Nanobody mutations against a Sphingomonas PqqD family protein

A phenylalanine on a helix is the landmark of this site, with aliphatic side chains and aspartates around it and a strand alongside. The target is a PqqD family protein from Sphingomonas sp., possibly just one domain of it, and the binder is a nanobody. Every structure and outcome here comes from a computed model and its scoring of the interface, and none from a measurement.

Target sequence: MPLLGRPGTTREGRNRMLALSSRVVRAHEPLSTEVHGETIMMDSQLGRYVNLDGVATAIWRELAEPIDVATLCDRLQARYAGDSETIRRDVLAFAAQLIENGLVRELD

Starting nanobody: QVQLVESGGGLVQPGGSLRLSCAASGIPIILLRMGWYRQAPGKQRELVARSIFLEEPKYADSVKGRFTISRDNDKSTVYLQMNSLKPEDTAVYYCNIKQNLYFEPPPPDSWGQGTQVTVSS

Structure prediction before any mutation:
Amino acid sequence: MPLLGRPGTTREGRNRMLALSSRVVRAHEPLSTEVHGETIMMDSQLGRYVNLDGVATAIWRELAEPIDVATLCDRLQARYAGDSETIRRDVLAFAAQLIENGLVRELD
Amino acid sequence: QVQLVESGGGLVQPGGSLRLSCAASGIPIILLRMGWYRQAPGKQRELVARSIFLEEPKYADSVKGRFTISRDNDKSTVYLQMNSLKPEDTAVYYCNIKQNLYFEPPPPDSWGQGTQVTVSS
């Protein structure tokens, strides 16, 4: 597992953006439990407890195995009412937040 | 820090309509759990409508069929469409948000400053 966690820097010094083709997976498997469809987990690598609501929990379940973001969005669209463009944007933003917080990693 | 700005309140006759807006700033990429509450003079604040991403909205019984909550995630804004307004709907309306992911301890809920809705002839 890379220890640096820094986003890749282009020649112009800009961070790479997560894309629909990006493949993502849980960075590790913290001890967790679900209560009323929400997740509570103890992340020993982050040294703190993390809470996910129902939507975040549904996304977290899909990240147990590697998956590209486009496929993740398709699965959410099949189960939830929502406009496709909004789901793609929101899932990309949330996955990026999970990566930023060390809960998810991008595969290369 | 999240900041919430409510707007769209005003004076309206019974049977009229208003649309309230709540714009959130400071969390443009986090999926929001949002709700509308109201407080009439001399009463406690009560839930009116709640929007949870990818779940069906919830409504107080007194407003079902008349009020509709909706959201525009591009603008980080939630709306409350209020139709068939009654004098009993007169109150200050507040929006409230909660984050989808948080570290312990939980952050306090964010509230706006409120917008007055007055329904009278």

Numbering runs sequentially along each chain, not by an antibody scheme. Residues belong to the nanobody unless marked as the target's. Each variant is compared with the baseline, the best design up to that point.

1. L31I changes a CDR1 leucine that only grazes target V55. The variant ranks better and becomes the baseline. I31 has no stable contact, but L32 now packs on target F94, L54 packs on target I87, and E56 hydrogen-bonds to the backbone of target D83. The benefit is probably indirect, through how the loops settle.

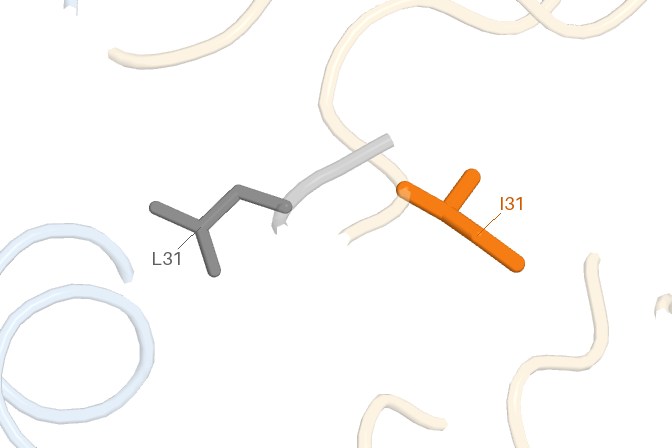
L31I, with the old binder laid onto the new pose and no target residue close enough to draw; close-ups show old side chains gray, new ones orange and target residues blue. Here and below, any dashes link polar atoms that lie close in one sampled model; a bond that most other predictions lack is treated as absent in the text.

2. F53I and L54R change neighbours in CDR2. F53 packs on target V55, I59, D90 and F94, while L54 lies against target V55, L76, Y80 and I87, its backbone hydrogen-bonded to target G82 and D90. The pair is predicted to be severely damaging. No reliable pose emerges. Losing a ring and pushing a charge into a greasy patch could each be responsible.

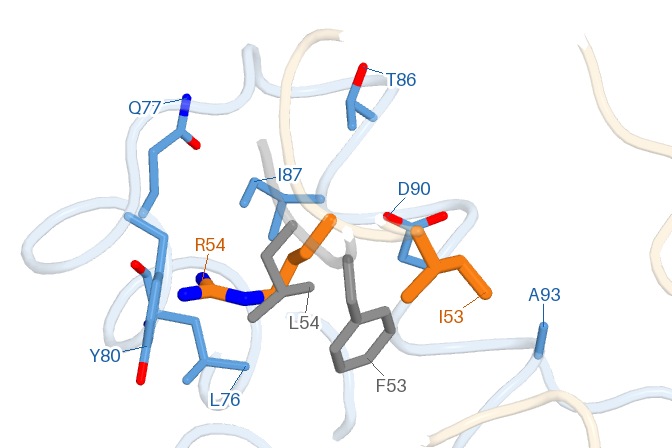
F53I and L54R laid onto the earlier pose, near target L76, Y80, I87 and D90.

3. L54Q alone changes the leucine that rests on target V55, L76, Y80 and I87. It ranks far worse, and the model cannot place the binder with confidence. A polar amide is presumably a poor substitute among these hydrophobic side chains.

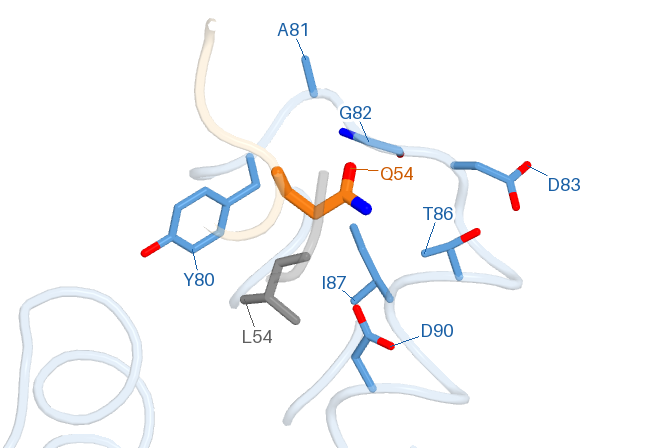
L54Q, with target Y80, G82, I87 and D90.

4. E55R and E56P replace the CDR2 glutamates. E55 packs on target A81, and E56 bonds to the backbone of target D83 while sitting near its like charge. The variant is inferior by the score. R55 merely brushes target Y80 and G82, P56 packs on target A81, and N100 loses a hydrogen bond to target D53. Proline cannot keep the glutamate's bond and may strain the loop, though either mutation could be at fault.

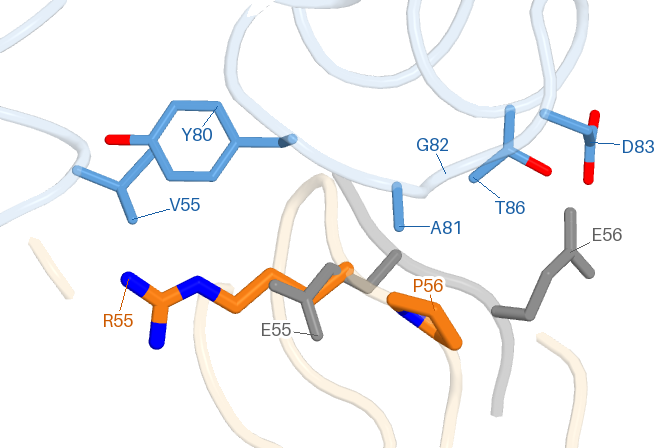
E55R and E56P, with target Y80, A81, G82 and D83.

5. F53Y adds a hydroxyl to the ring that packs on target V55, I59, D90 and F94. This is predicted to be harmful, and no trustworthy pose results. The pocket may lack either room or a partner for the hydroxyl.

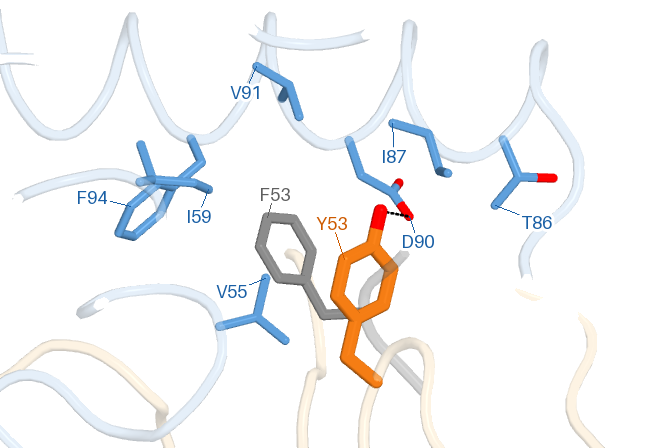
F53Y, with target V55, I59, D90 and F94.

6. L32Y and Y102R alter CDR1 and CDR3. L32 touches target F94, and Y102 packs on target N51 and pairs with it backbone to backbone. The combination is predicted to be tolerated, with no real gain, so the baseline stays. R102 keeps both interactions. Y32 has no lasting contact, but I31 moves against target A93 and F94, perhaps compensating.

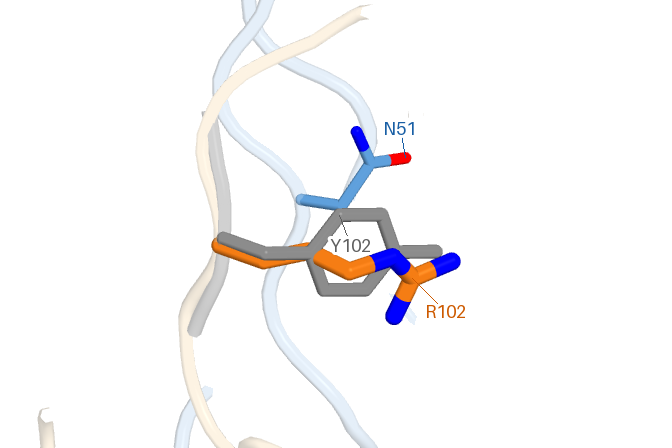
Y102R beside target N51.

7. N100L and Y102I both fall in CDR3. N100 packs on target D53 and bonds to it through side chain and backbone, while Y102 packs on and backbone-pairs with target N51. The variant ranks about the same and is not kept. L100 only skims target D53 and its neighbours, I102 keeps just the backbone bond, and L101 comes off target V50. The level result could hide opposing effects.

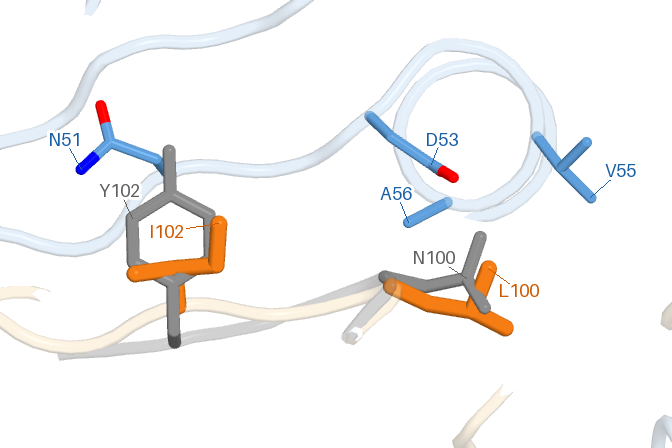
N100L and Y102I, with target N51, D53, V55 and A56.

8. N100L by itself replaces the asparagine bonded to target D53. It is predicted to be advantageous and joins the baseline. L100 keeps the backbone bond and packs on target D53 and F94, although L32 leaves target F94. Hydrophobic contact seems worth more here than the side-chain hydrogen bond, and Y102I apparently cancelled that benefit in variant 7.

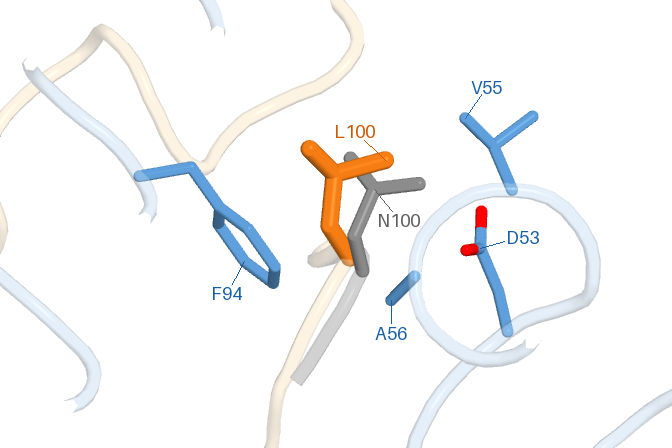
N100L, with target D53, V55, A56 and F94.

9. L54K and F103M change the leucine on target V55, L76 and Y80 and the CDR3 ring on target R48 and V50. The result is far inferior by the score, with no dependable pose. The lysine is the likelier culprit, given what a polar residue does there in variant 3, but F103M is not tested separately.

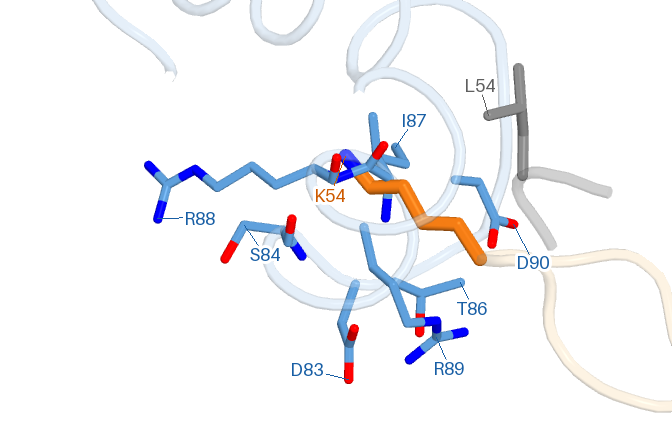
L54K laid onto the earlier pose, near target T86, I87 and D90.

10. Y102R and F103V change the residues lying on target N51 and on target R48 and V50, respectively. The variant ranks worse. R102 preserves the tyrosine's contacts, but V103 reaches only target R48, and E56 loses a hydrogen bond to target T86. Since Y102R is tolerated in variant 6, suspicion falls on valine being too short.

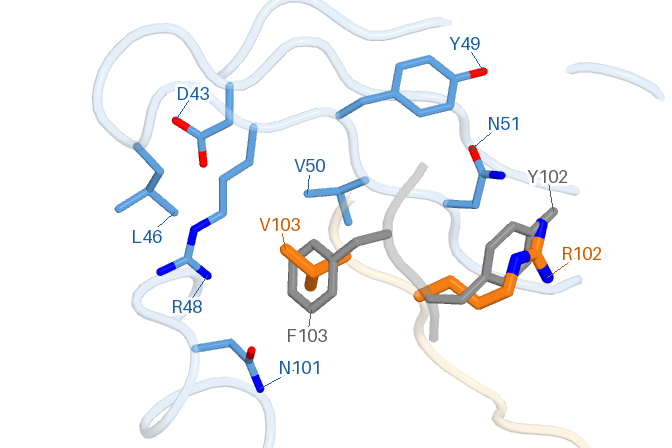
Y102R and F103V, with target R48, V50 and N51.

11. F53S and E56D shorten two CDR2 side chains. F53 sits against target V55, I59, D90 and F94, and E56 bonds to target T86 and the backbone of target D83. The pair is predicted to be very harmful, and the pose becomes uncertain. Serine would leave the phenylalanine's pocket largely empty, although the shorter acid may contribute too.

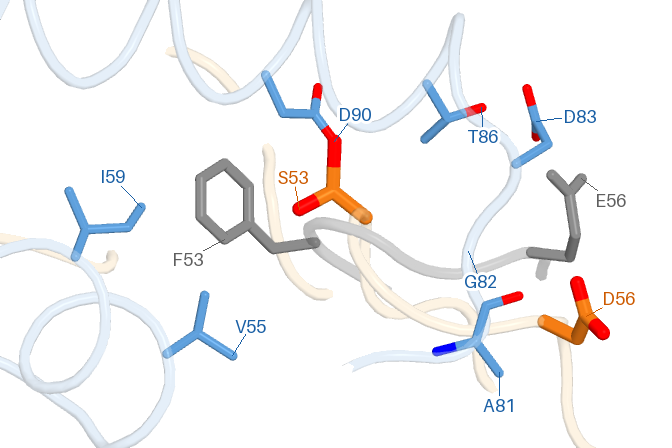
F53S and E56D, with target V55, I59, D83, T86 and D90.

12. E55I replaces the glutamate that packs on target A81. It ranks far worse. I55 makes no consistent contact, L54 slips off target L76, E56 loses target T86, and L100 leaves target F94. A branched hydrophobic residue may distort this turn and so shift the whole binder.

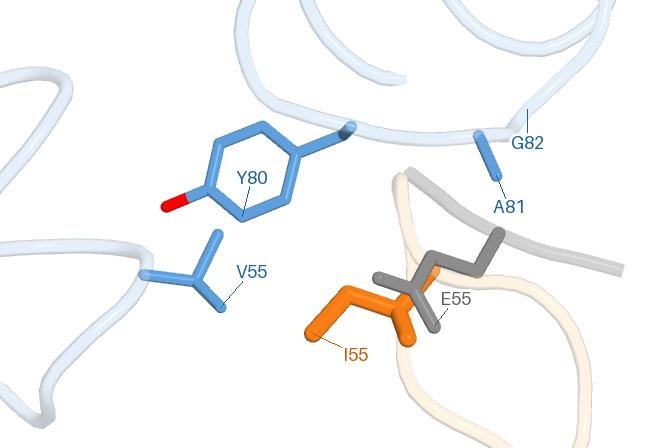
E55I, with target V55, Y80, A81 and G82.

13. R33D and Y102T change a CDR1 arginine salt-bridged to target D53 and the tyrosine on target N51. The variant is superior by the score, and both mutations are carried forward. D33 has no stable contact, and T102 retains only the backbone bond. Meanwhile L32 packs on target A93 and F94, and E55 bonds to the backbone of target A81. The salt bridge appears dispensable and better seating may explain the gain, but neither mutation can be credited alone.

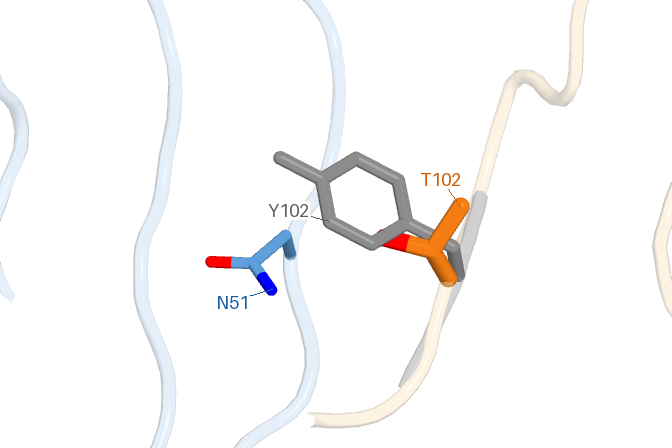
Y102T beside target N51.

14. L101Q changes the CDR3 leucine that packs on target V50 and L52. It is predicted to be damaging. Q101 keeps those contacts, adds target F94 and L103, and hydrogen-bonds to target N101, while L32 and N73 lose target A93. Burying an amide among nonpolar residues probably costs more than the extra contacts return.

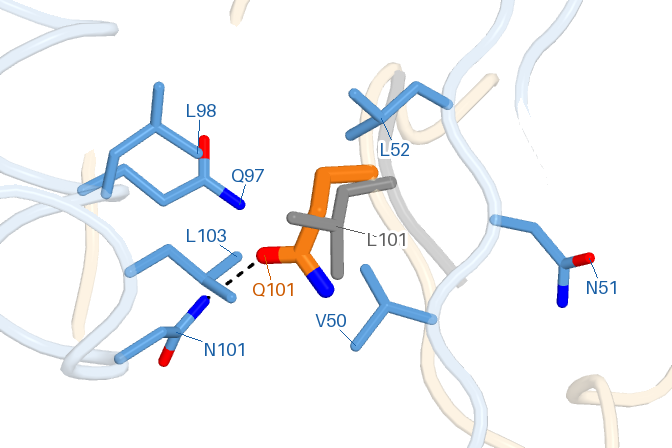
L101Q, with target V50, L52, N101 and L103.

15. L54W and F103L change the leucine on target V55, Y80 and I87 and the ring on target R48 and V50. The variant ranks far worse. W54 spreads further, reaching target L76 and V91 and bonding to target D90, while L103 keeps the ring's partners and K98 gains a salt bridge to target E38. However, F53 loses target I59, and L32 loses target A93 and F94. Tryptophan may wedge its neighbours away, though F103L could share the blame.

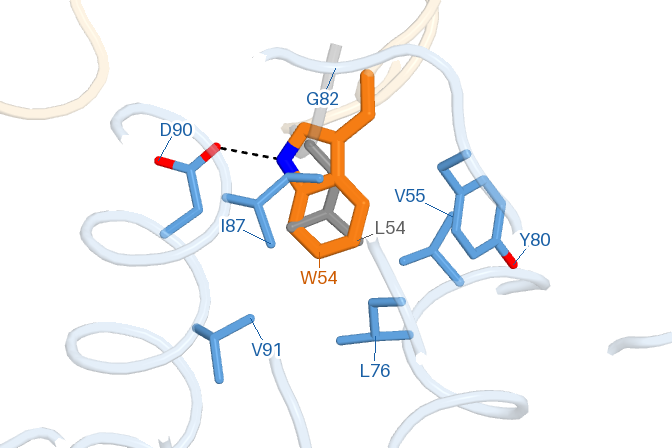
L54W, with target V55, L76, Y80, I87, D90 and V91.

16. E55S and L101M replace the glutamate that packs on and bonds to target A81 and the leucine on target V50 and L52. Together they are predicted to be helpful, and both enter the baseline. S55 makes only glancing contact, while M101 keeps the leucine's partners and extends to target Q97, L98 and N101. I29 now packs on target Q97, I30 trades its packing for a backbone bond to that residue, and N73 bonds to target D90. Methionine plausibly offers reach without glutamine's polarity, but its share of the gain is not isolated.

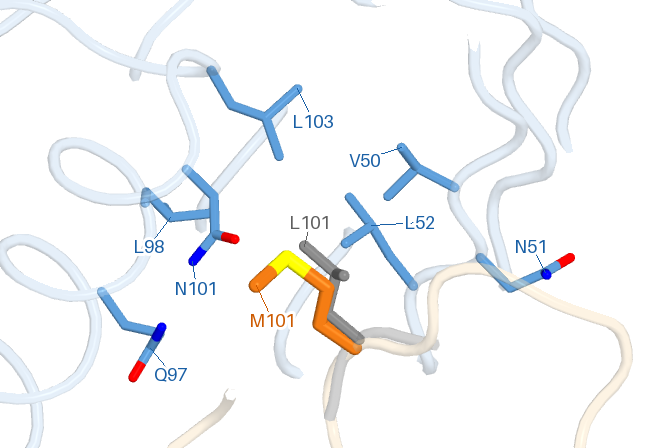
L101M, with target V50, L52, Q97, L98 and N101.

17. I30T changes a CDR1 residue whose backbone bonds to target Q97. It is predicted to be harmless but no better, and is not kept. T30 makes the same bond, which presumably depends little on the side chain.

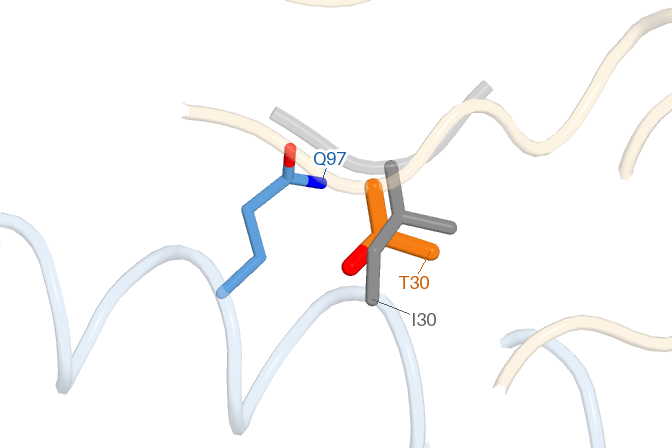
I30T beside target Q97.

18. P105D changes a CDR3 proline with no persistent target contact. It ranks level with the baseline, which stays. D105 just grazes target N51, I30 regains packing on target Q97, and N73 loses its bond to target D90. The position seems peripheral.

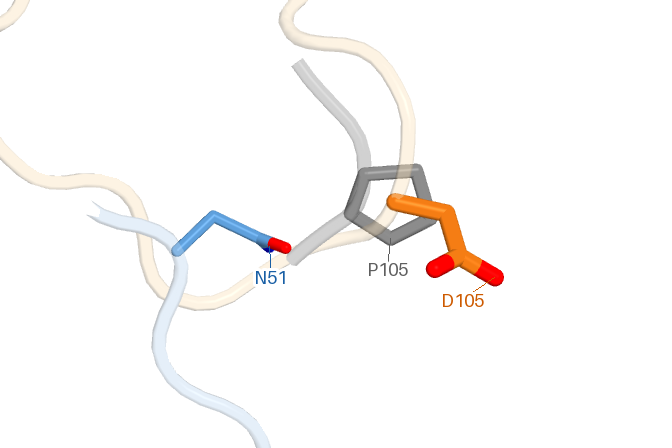
P105D beside target N51.

The best design overall is variant 16, carrying L31I, R33D, E55S, N100L, L101M and Y102T. It ranks far better than the start and has a confident predicted interface, though real binding remains untested.

Final nanobody: QVQLVESGGGLVQPGGSLRLSCAASGIPIIILDMGWYRQAPGKQRELVARSIFLSEPKYADSVKGRFTISRDNDKSTVYLQMNSLKPEDTAVYYCNIKQLMTFEPPPPDSWGQGTQVTVSS

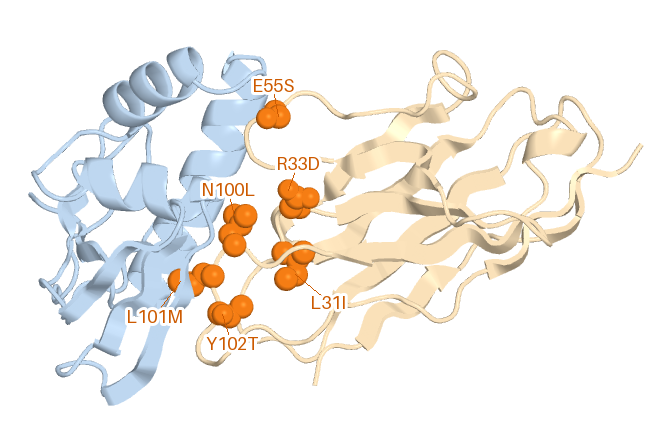
The final complex, with the target pale blue, the binder pale orange and side chains that differ from the start as orange spheres.

For this target, the predictions favor hydrophobic anchors of the right size. In CDR2, that means F53 against target V55, I59 and F94, and L54 against target L76, Y80 and I87. Every variant altering either ranks worse, although only F53Y and L54Q are tested alone. In CDR3, they favor leucine at 100 reaching target F94, a nonpolar residue such as methionine at 101 between the target's strand and helix, and phenylalanine at 103 over target R48 and V50.

Position 102 accepts varied side chains while keeping its backbone bond to target N51, and positions 30 and 105 appear permissive. Around this core, L32 packs on target A93 and F94, and R71 and K98 form salt bridges with target D90 and D53. The predictions argue against polar substitutions at 53, 54 and 101, isoleucine at 55, and probably oversized residues at 54, even when a mutation adds contacts of its own.